# Design review: a nanobody against a Fusobacterium DUF4325 domain-containing protein

Target, the DUF4325 domain-containing protein from Fusobacterium: MNLVLSKIFETSVLVSPKKALQLCSMVARKIKKGDSVVIDFNGIKATTLAFLYVLFSNIVKECGKDVKSLVSIENASKELKEEFKYLKQNYKELCEKFSHLDVITA

Starting nanobody, numbered sequentially along the chain: EVQLVESGGGLVQAGGSLRLFCAASGFTFSDYDFAWLRQAPGKRREWVADIDDDGKTYYADSVKDRFTISRDNAKNTVSLQMNSLKPEDTAIYFCARLNYFDTLLPRSGDIGNAYWGQGTQVTVSS

All structures and binding effects described here were predicted by computation, and none was measured.

## 1. F101L

F101L in the binder was a predicted regression from the parent sequence, here the starting design. In CDR3, F101 had nestled against a hydrophobic patch formed by target F56, I59, V60, V67, V71 and I73. The leucine variant could not be placed reliably, suggesting that a smaller, non-aromatic side chain fitted this patch poorly. F101 was kept.

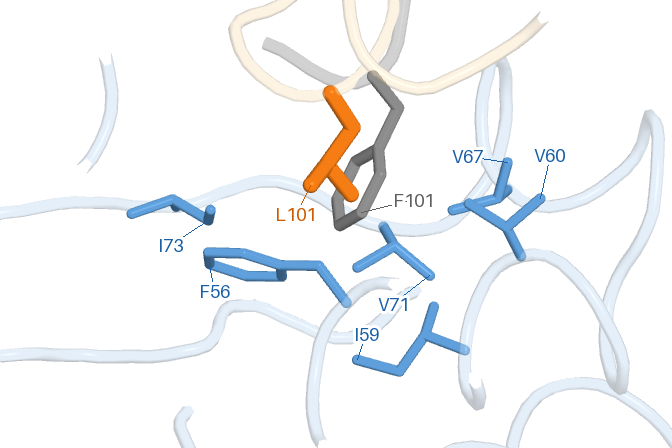
F101L beside target F56, I59, V60, V67, V71 and I73, with the old side chain gray, the new one orange and target residues blue. The close-ups each come from a single predicted structure, whose polar contacts are dashed; the text goes by what most predictions agree on, which may be fewer bonds.

## 2. L105R

The L105R variant, modelled with the target, was seemingly a weaker binder and was dropped. L105 in CDR3 had rested against target V60 and K68, whereas arginine gave no dependable complex. A positive charge probably suited neither the nonpolar valine nor the like-charged lysine.

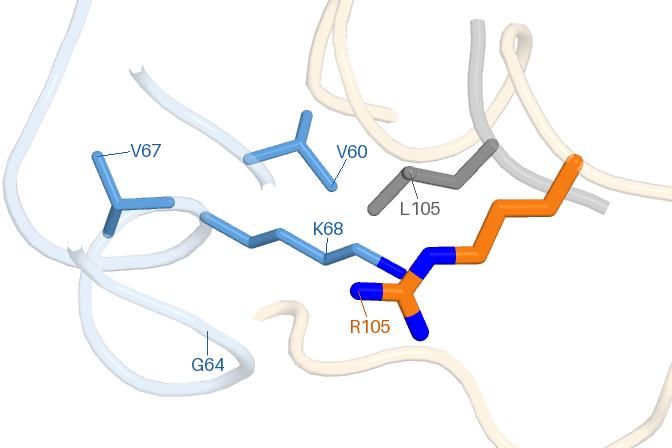
L105R with target V60, G64, V67 and K68.

## 3. D31W

Judged against the parent sequence, D31W improved predicted binding and was carried forward. D31 in CDR1 had only grazed target K81. Tryptophan lay against A76 and K81, and its backbone hydrogen-bonded to K81, so the broad ring plausibly covered surface that aspartate had left exposed.

Elsewhere, binder Y32 gained a hydrogen bond to target E74, and binder D53 a salt bridge to K81. Binder F101 replaced D102 in packing against target K68.

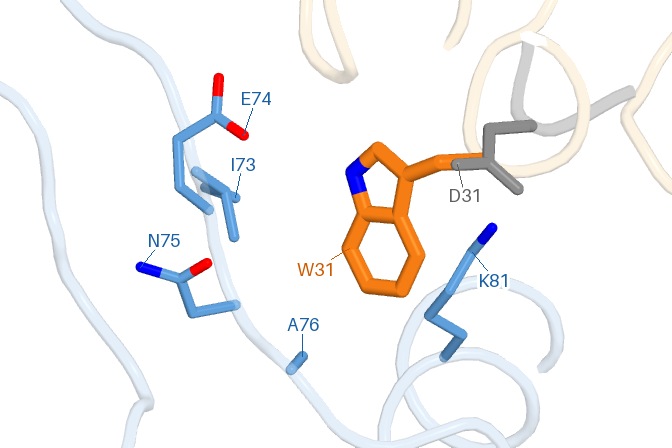
D31W with target I73, E74, N75, A76 and K81.

## 4. Y58H

With Y58H, the nanobody was expected to bind less strongly, and the parent sequence stood. Y58 in CDR2 had brushed target Q89, while histidine made no lasting contact. Binder D53 lost its salt bridge to target K81, and packing on target K68 reverted from binder F101 to D102, although binder D54 no longer sat close to the like-charged target E82. The slight contact at position 58 itself did not explain the result.

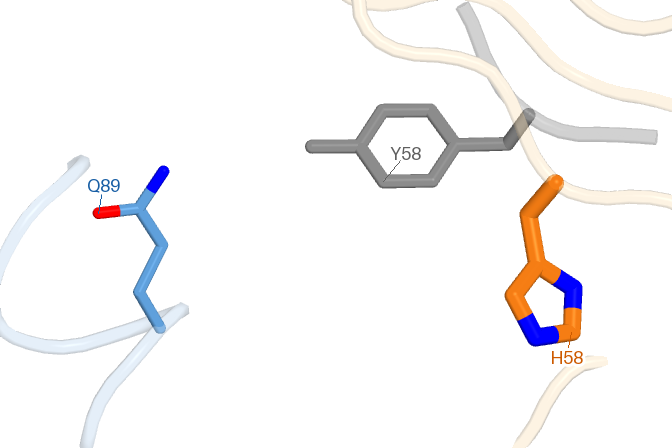
Y58H with target Q89.

## 5. Y100F and S108D

Y100F with S108D was a computed improvement on the parent sequence, and both CDR3 changes were adopted. Phenylalanine preserved the packing against target F56, I73, F84 and K88 but gave up tyrosine's hydrogen bond to the F84 backbone. S108 had scarcely reached target K68, whereas aspartate formed a salt bridge with it. Binder T103 stopped packing against target K88.

The hydroxyl appeared dispensable and the new charge pair plausibly helped, but neither change was tested alone.

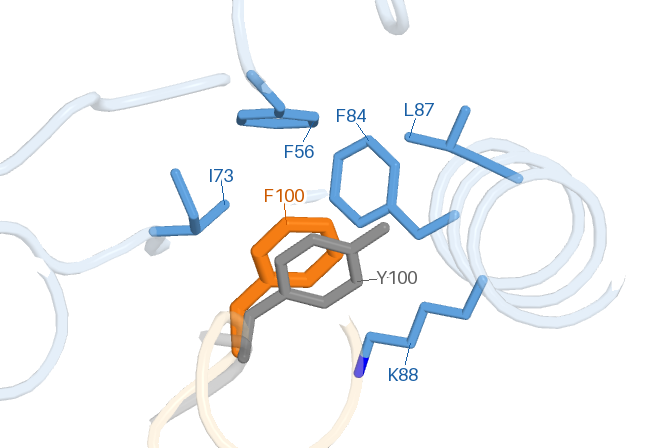
Y100F with target F56, I73, F84, L87 and K88.

## 6. T103E

The modelled T103E variant was seemingly a much weaker binder and was discarded. In CDR3, threonine's hydrogen bond to target K88 became a salt bridge, and binder N113 gained a backbone hydrogen bond with target K68 and packing against S69. However, binder W31 lost its packing on target K81, and binder N99 its hydrogen bond to the target V71 backbone. Accommodating the longer glutamate may have shifted the binder at a cost that the salt bridge could not repay.

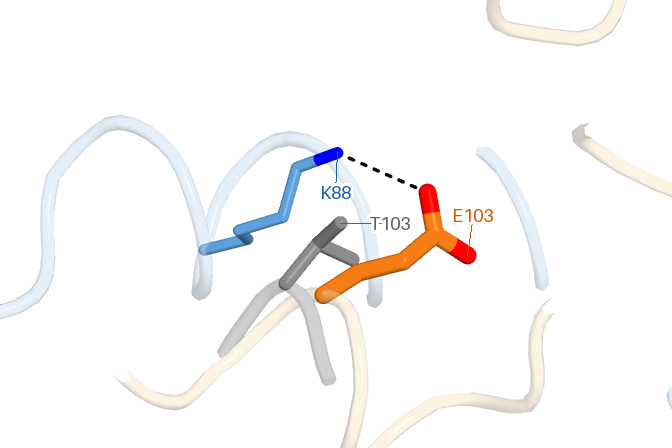
T103E with target K88.

## 7. F101M and L104T

Relative to the parent sequence, F101M with L104T greatly diminished predicted binding, and neither was kept. Binder F101 had covered the hydrophobic patch and target K68, while its CDR3 neighbour L104 had leaned on target K88 and Y91. No credible pose emerged. Flexible methionine and small, polar threonine probably supplied too little well-fitted nonpolar surface, though their effects could not be separated.

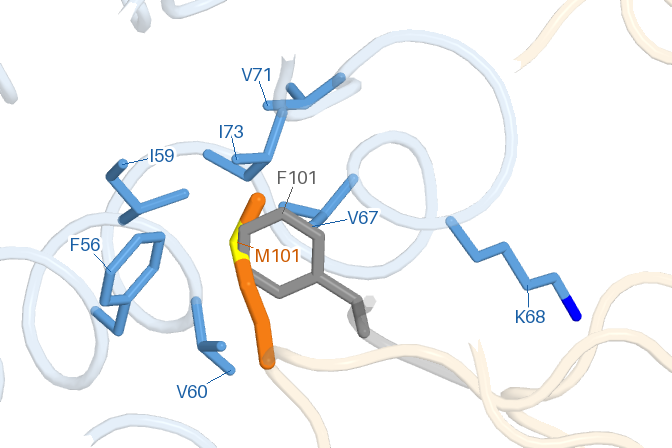
F101M with target F56, I59, V60, V67, K68, V71 and I73.

## 8. D53T and N99W

Changed by D53T and N99W, the nanobody was predicted to bind far less strongly, so both were dropped. D53 in CDR2 had formed salt bridges with target K81 and K85, and N99 in CDR3 had hydrogen-bonded to the target backbone at K68 and V71. The variant's placement was uncertain. The lost charge, crowding by tryptophan, or both could have been responsible.

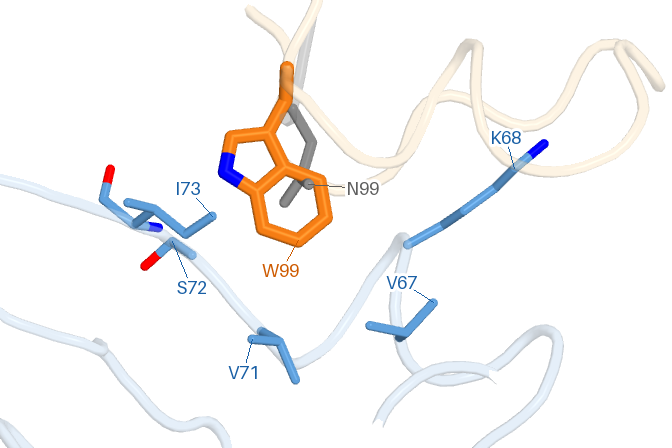
N99W with target V67, K68, V71, S72 and I73.

## 9. W31V and G112Y

W31V with G112Y was a large predicted regression, leaving the parent sequence in place. Binder W31 had lain against target E74 and K81, with a backbone hydrogen bond to K81; valine barely reached that lysine. G112 in CDR3 had skimmed target K68 and S69, and tyrosine found no stable contact. Binder D54 also lost a salt bridge to target K78. The result was consistent with a preference for a large ring at 31, although G112Y may have contributed.

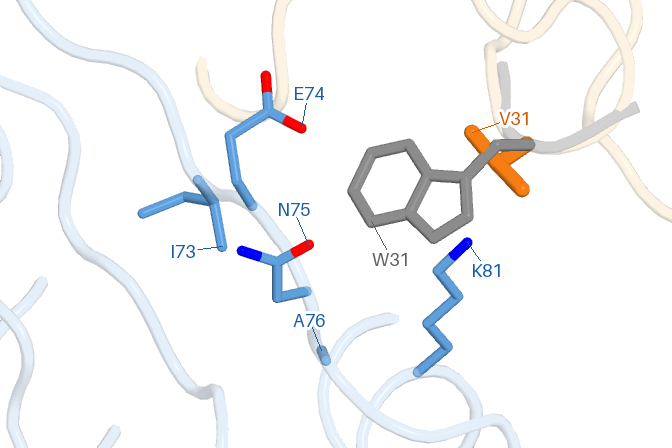
W31V with target I73, E74, N75, A76 and K81.

## 10. Y58H and N99G

The variant carrying Y58H and N99G, modelled in complex, was seemingly a stronger binder and became the parent sequence. Neither residue at binder position 58 touched the target consistently. Glycine gave up N99's hydrogen bonds to the target backbone at K68 and V71, while binder N113 gained a backbone hydrogen bond with K68 and packing against S69.

Glycine may have let CDR3 settle differently. Y58H alone had been unfavorable, but in an earlier parent, so the gain could not be firmly assigned to N99G.

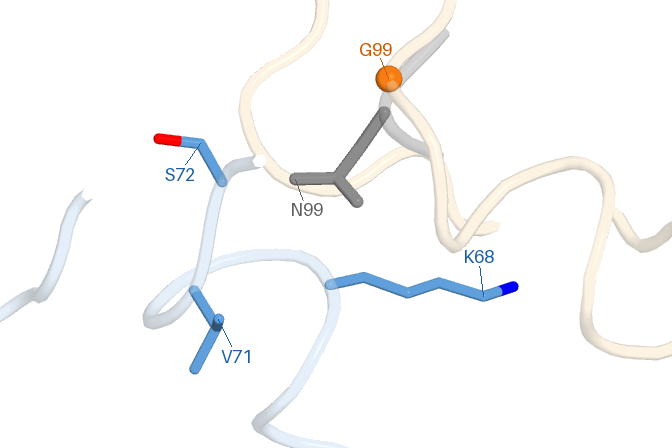
N99G with target K68, V71 and S72.

## 11. F100L

Judged against the parent sequence, F100L sharply reduced predicted binding and was rejected. Binder F100 had packed against target F56, I73, F84 and K88, with its backbone hydrogen-bonded to K88. Leucine yielded no trustworthy pose. Since tyrosine and phenylalanine had both occupied this site, an aromatic ring seemed important beside the target's phenylalanines.

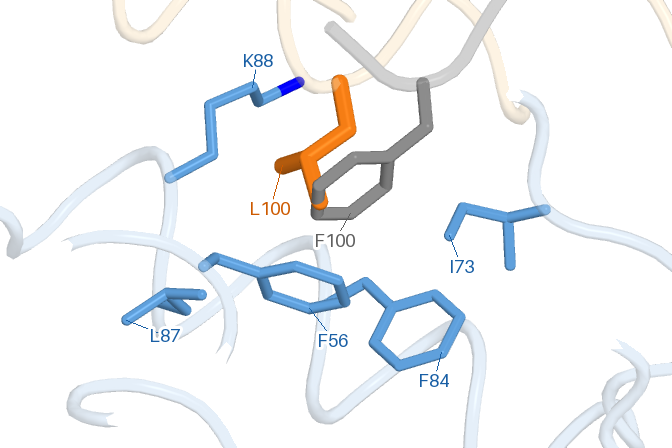
F100L with target F56, I73, F84, L87 and K88.

## 12. L104Q

With L104Q, the nanobody was expected to bind much more weakly, so leucine stayed. Binder L104 had sat against target L87, K88 and Y91, and the variant could not be positioned with confidence. A polar amide was probably a poor match for the leucine, the tyrosine ring and the lysine's hydrocarbon stem.

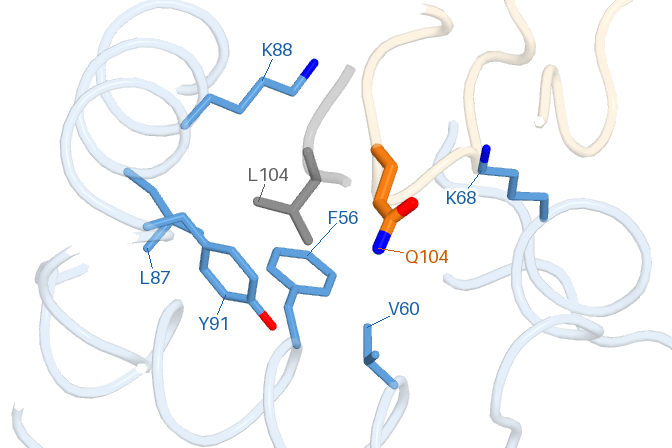
L104Q, laid onto the parent's pose, with target F56, V60, K68, L87, K88 and Y91.

## 13. F101W and L104F

F101W with L104F was a computed regression from the parent sequence and was not adopted. Tryptophan retained binder F101's contacts, adding target I59 and a hydrogen bond to the V71 backbone. Phenylalanine retained binder L104's contacts and also reached target F56 and V60. Binder N113 lost its packing on target S69.

The richer contacts did not explain the decline. Two enlarged side chains sharing the same surface may have strained the loop.

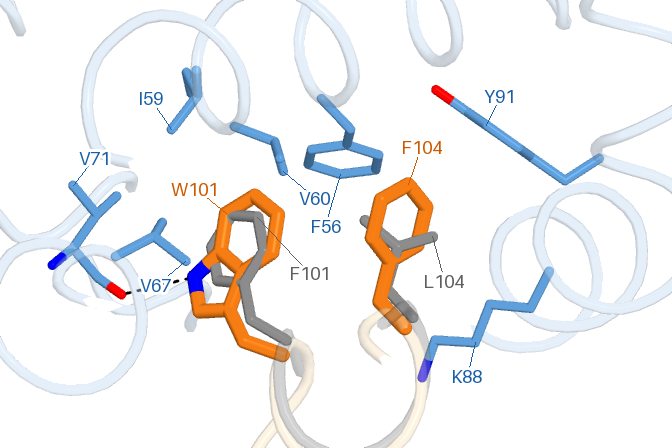
F101W and L104F with target F56, I59, V60, V67, V71, K88 and Y91.

## 14. L105K

The L105K variant, as modelled, was seemingly a far weaker binder and was set aside. Binder L105 had contacted target V60 and K68, but lysine left no reliable arrangement to inspect. Like arginine before it, lysine probably sacrificed nonpolar packing while bringing a positive charge near K68.

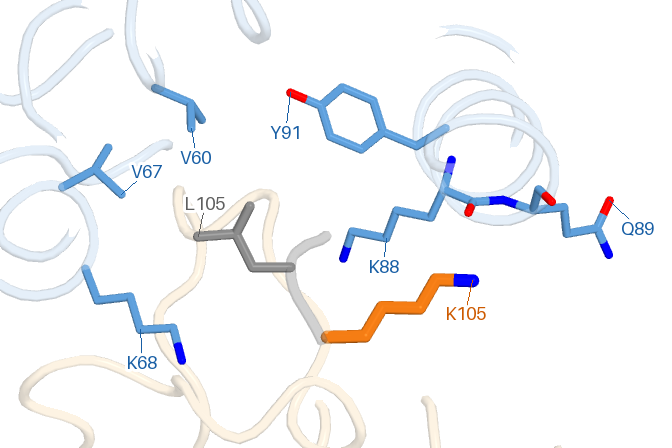
L105K, laid onto the parent's pose, with target V60, V67, K68, K88, Q89 and Y91.

## 15. F100L and F101L

Compared with the parent sequence, F100L with F101L greatly weakened predicted binding, and both phenylalanines stayed. These binder rings had shared target F56 and I73, with F100 extending toward F84 and K88, and F101 toward V60, V67, K68 and V71. The variant had no convincing pose, echoing each single change and suggesting that hydrophobicity alone was insufficient.

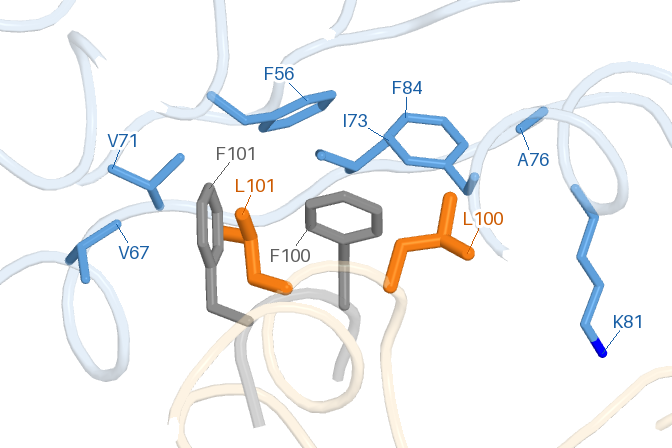
F100L and F101L with target F56, V67, V71, I73, A76, K81 and F84.

## 16. F101L and D110F

Changed by F101L and D110F, the nanobody was predicted to bind far less strongly, and the pair was dropped. Binder F101 had occupied the hydrophobic patch, and the backbone of D110 in CDR3 had hydrogen-bonded to target K68. The new complex was too uncertain to interpret. Because F101L had already been unfavorable alone, the role of D110F remained unclear.

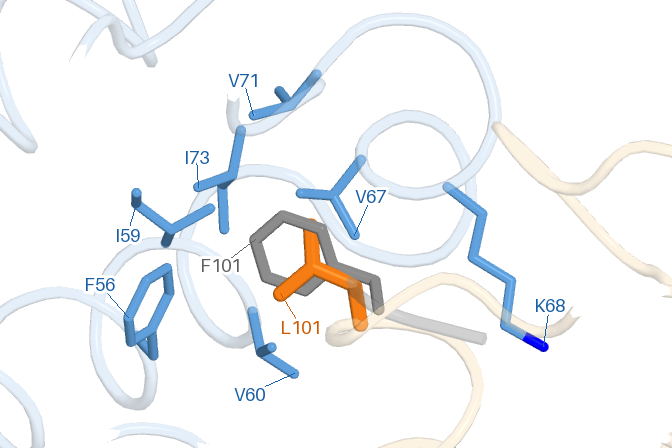
F101L with target F56, I59, V60, V67, K68, V71 and I73.

## 17. K56M

K56M brought essentially no predicted change from the parent sequence, which was retained. K56 in CDR2 had only brushed target Q89, and methionine made no persistent contact, as might be expected at the interface's edge. Binder N113 lost its backbone hydrogen bond with target K68 and its packing on S69 without evident cost.

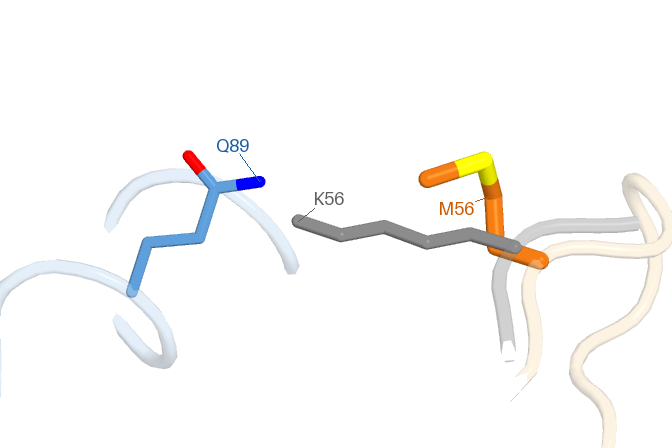
K56M with target Q89.

## The final design and what the target favored

The best design came from trial 10 and carried D31W, Y58H, N99G, Y100F and S108D. Its predicted binding was far better than that of the starting nanobody, with moderate confidence in the modelled interface.

Final sequence: EVQLVESGGGLVQAGGSLRLFCAASGFTFSWYDFAWLRQAPGKRREWVADIDDDGKTHYADSVKDRFTISRDNAKNTVSLQMNSLKPEDTAIYFCARLGFFDTLLPRDGDIGNAYWGQGTQVTVSS

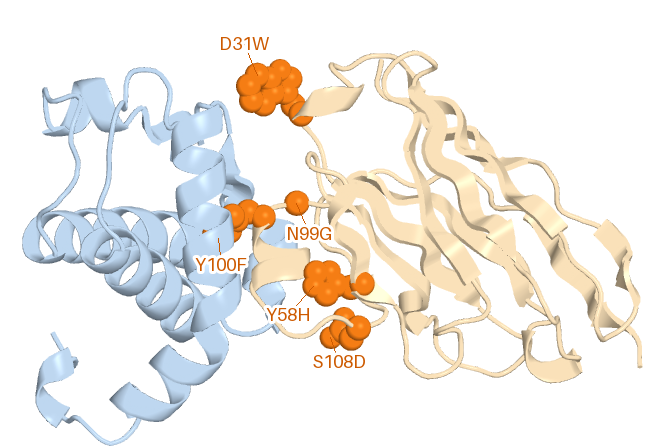
The whole final complex, with the target pale blue, the binder pale orange and side chains that differ from the start as orange spheres.

The predictions favored a hydrophobic CDR3 core: phenylalanines at binder positions 100 and 101 over the target surface around F56 and I73, leucine at 104 against L87, K88 and Y91, and leucine at 105 against V60 and K68. Around that core, they favored tryptophan at binder position 31 beside target K81 and threonine at 103 beside K88. The best model also paired binder D52, D53 and D54 with target K85, D54 with K78, and D108 with K68. Support for binder D108 and G99 came only from paired changes.

The predictions disfavored replacing either core ring with leucine, placing a polar residue at 104 or a positive charge at 105, and enlarging 101 and 104 together. They also disfavored glutamate at 103 despite its salt bridge, so preserving the fit of the core appeared to matter more than adding contacts.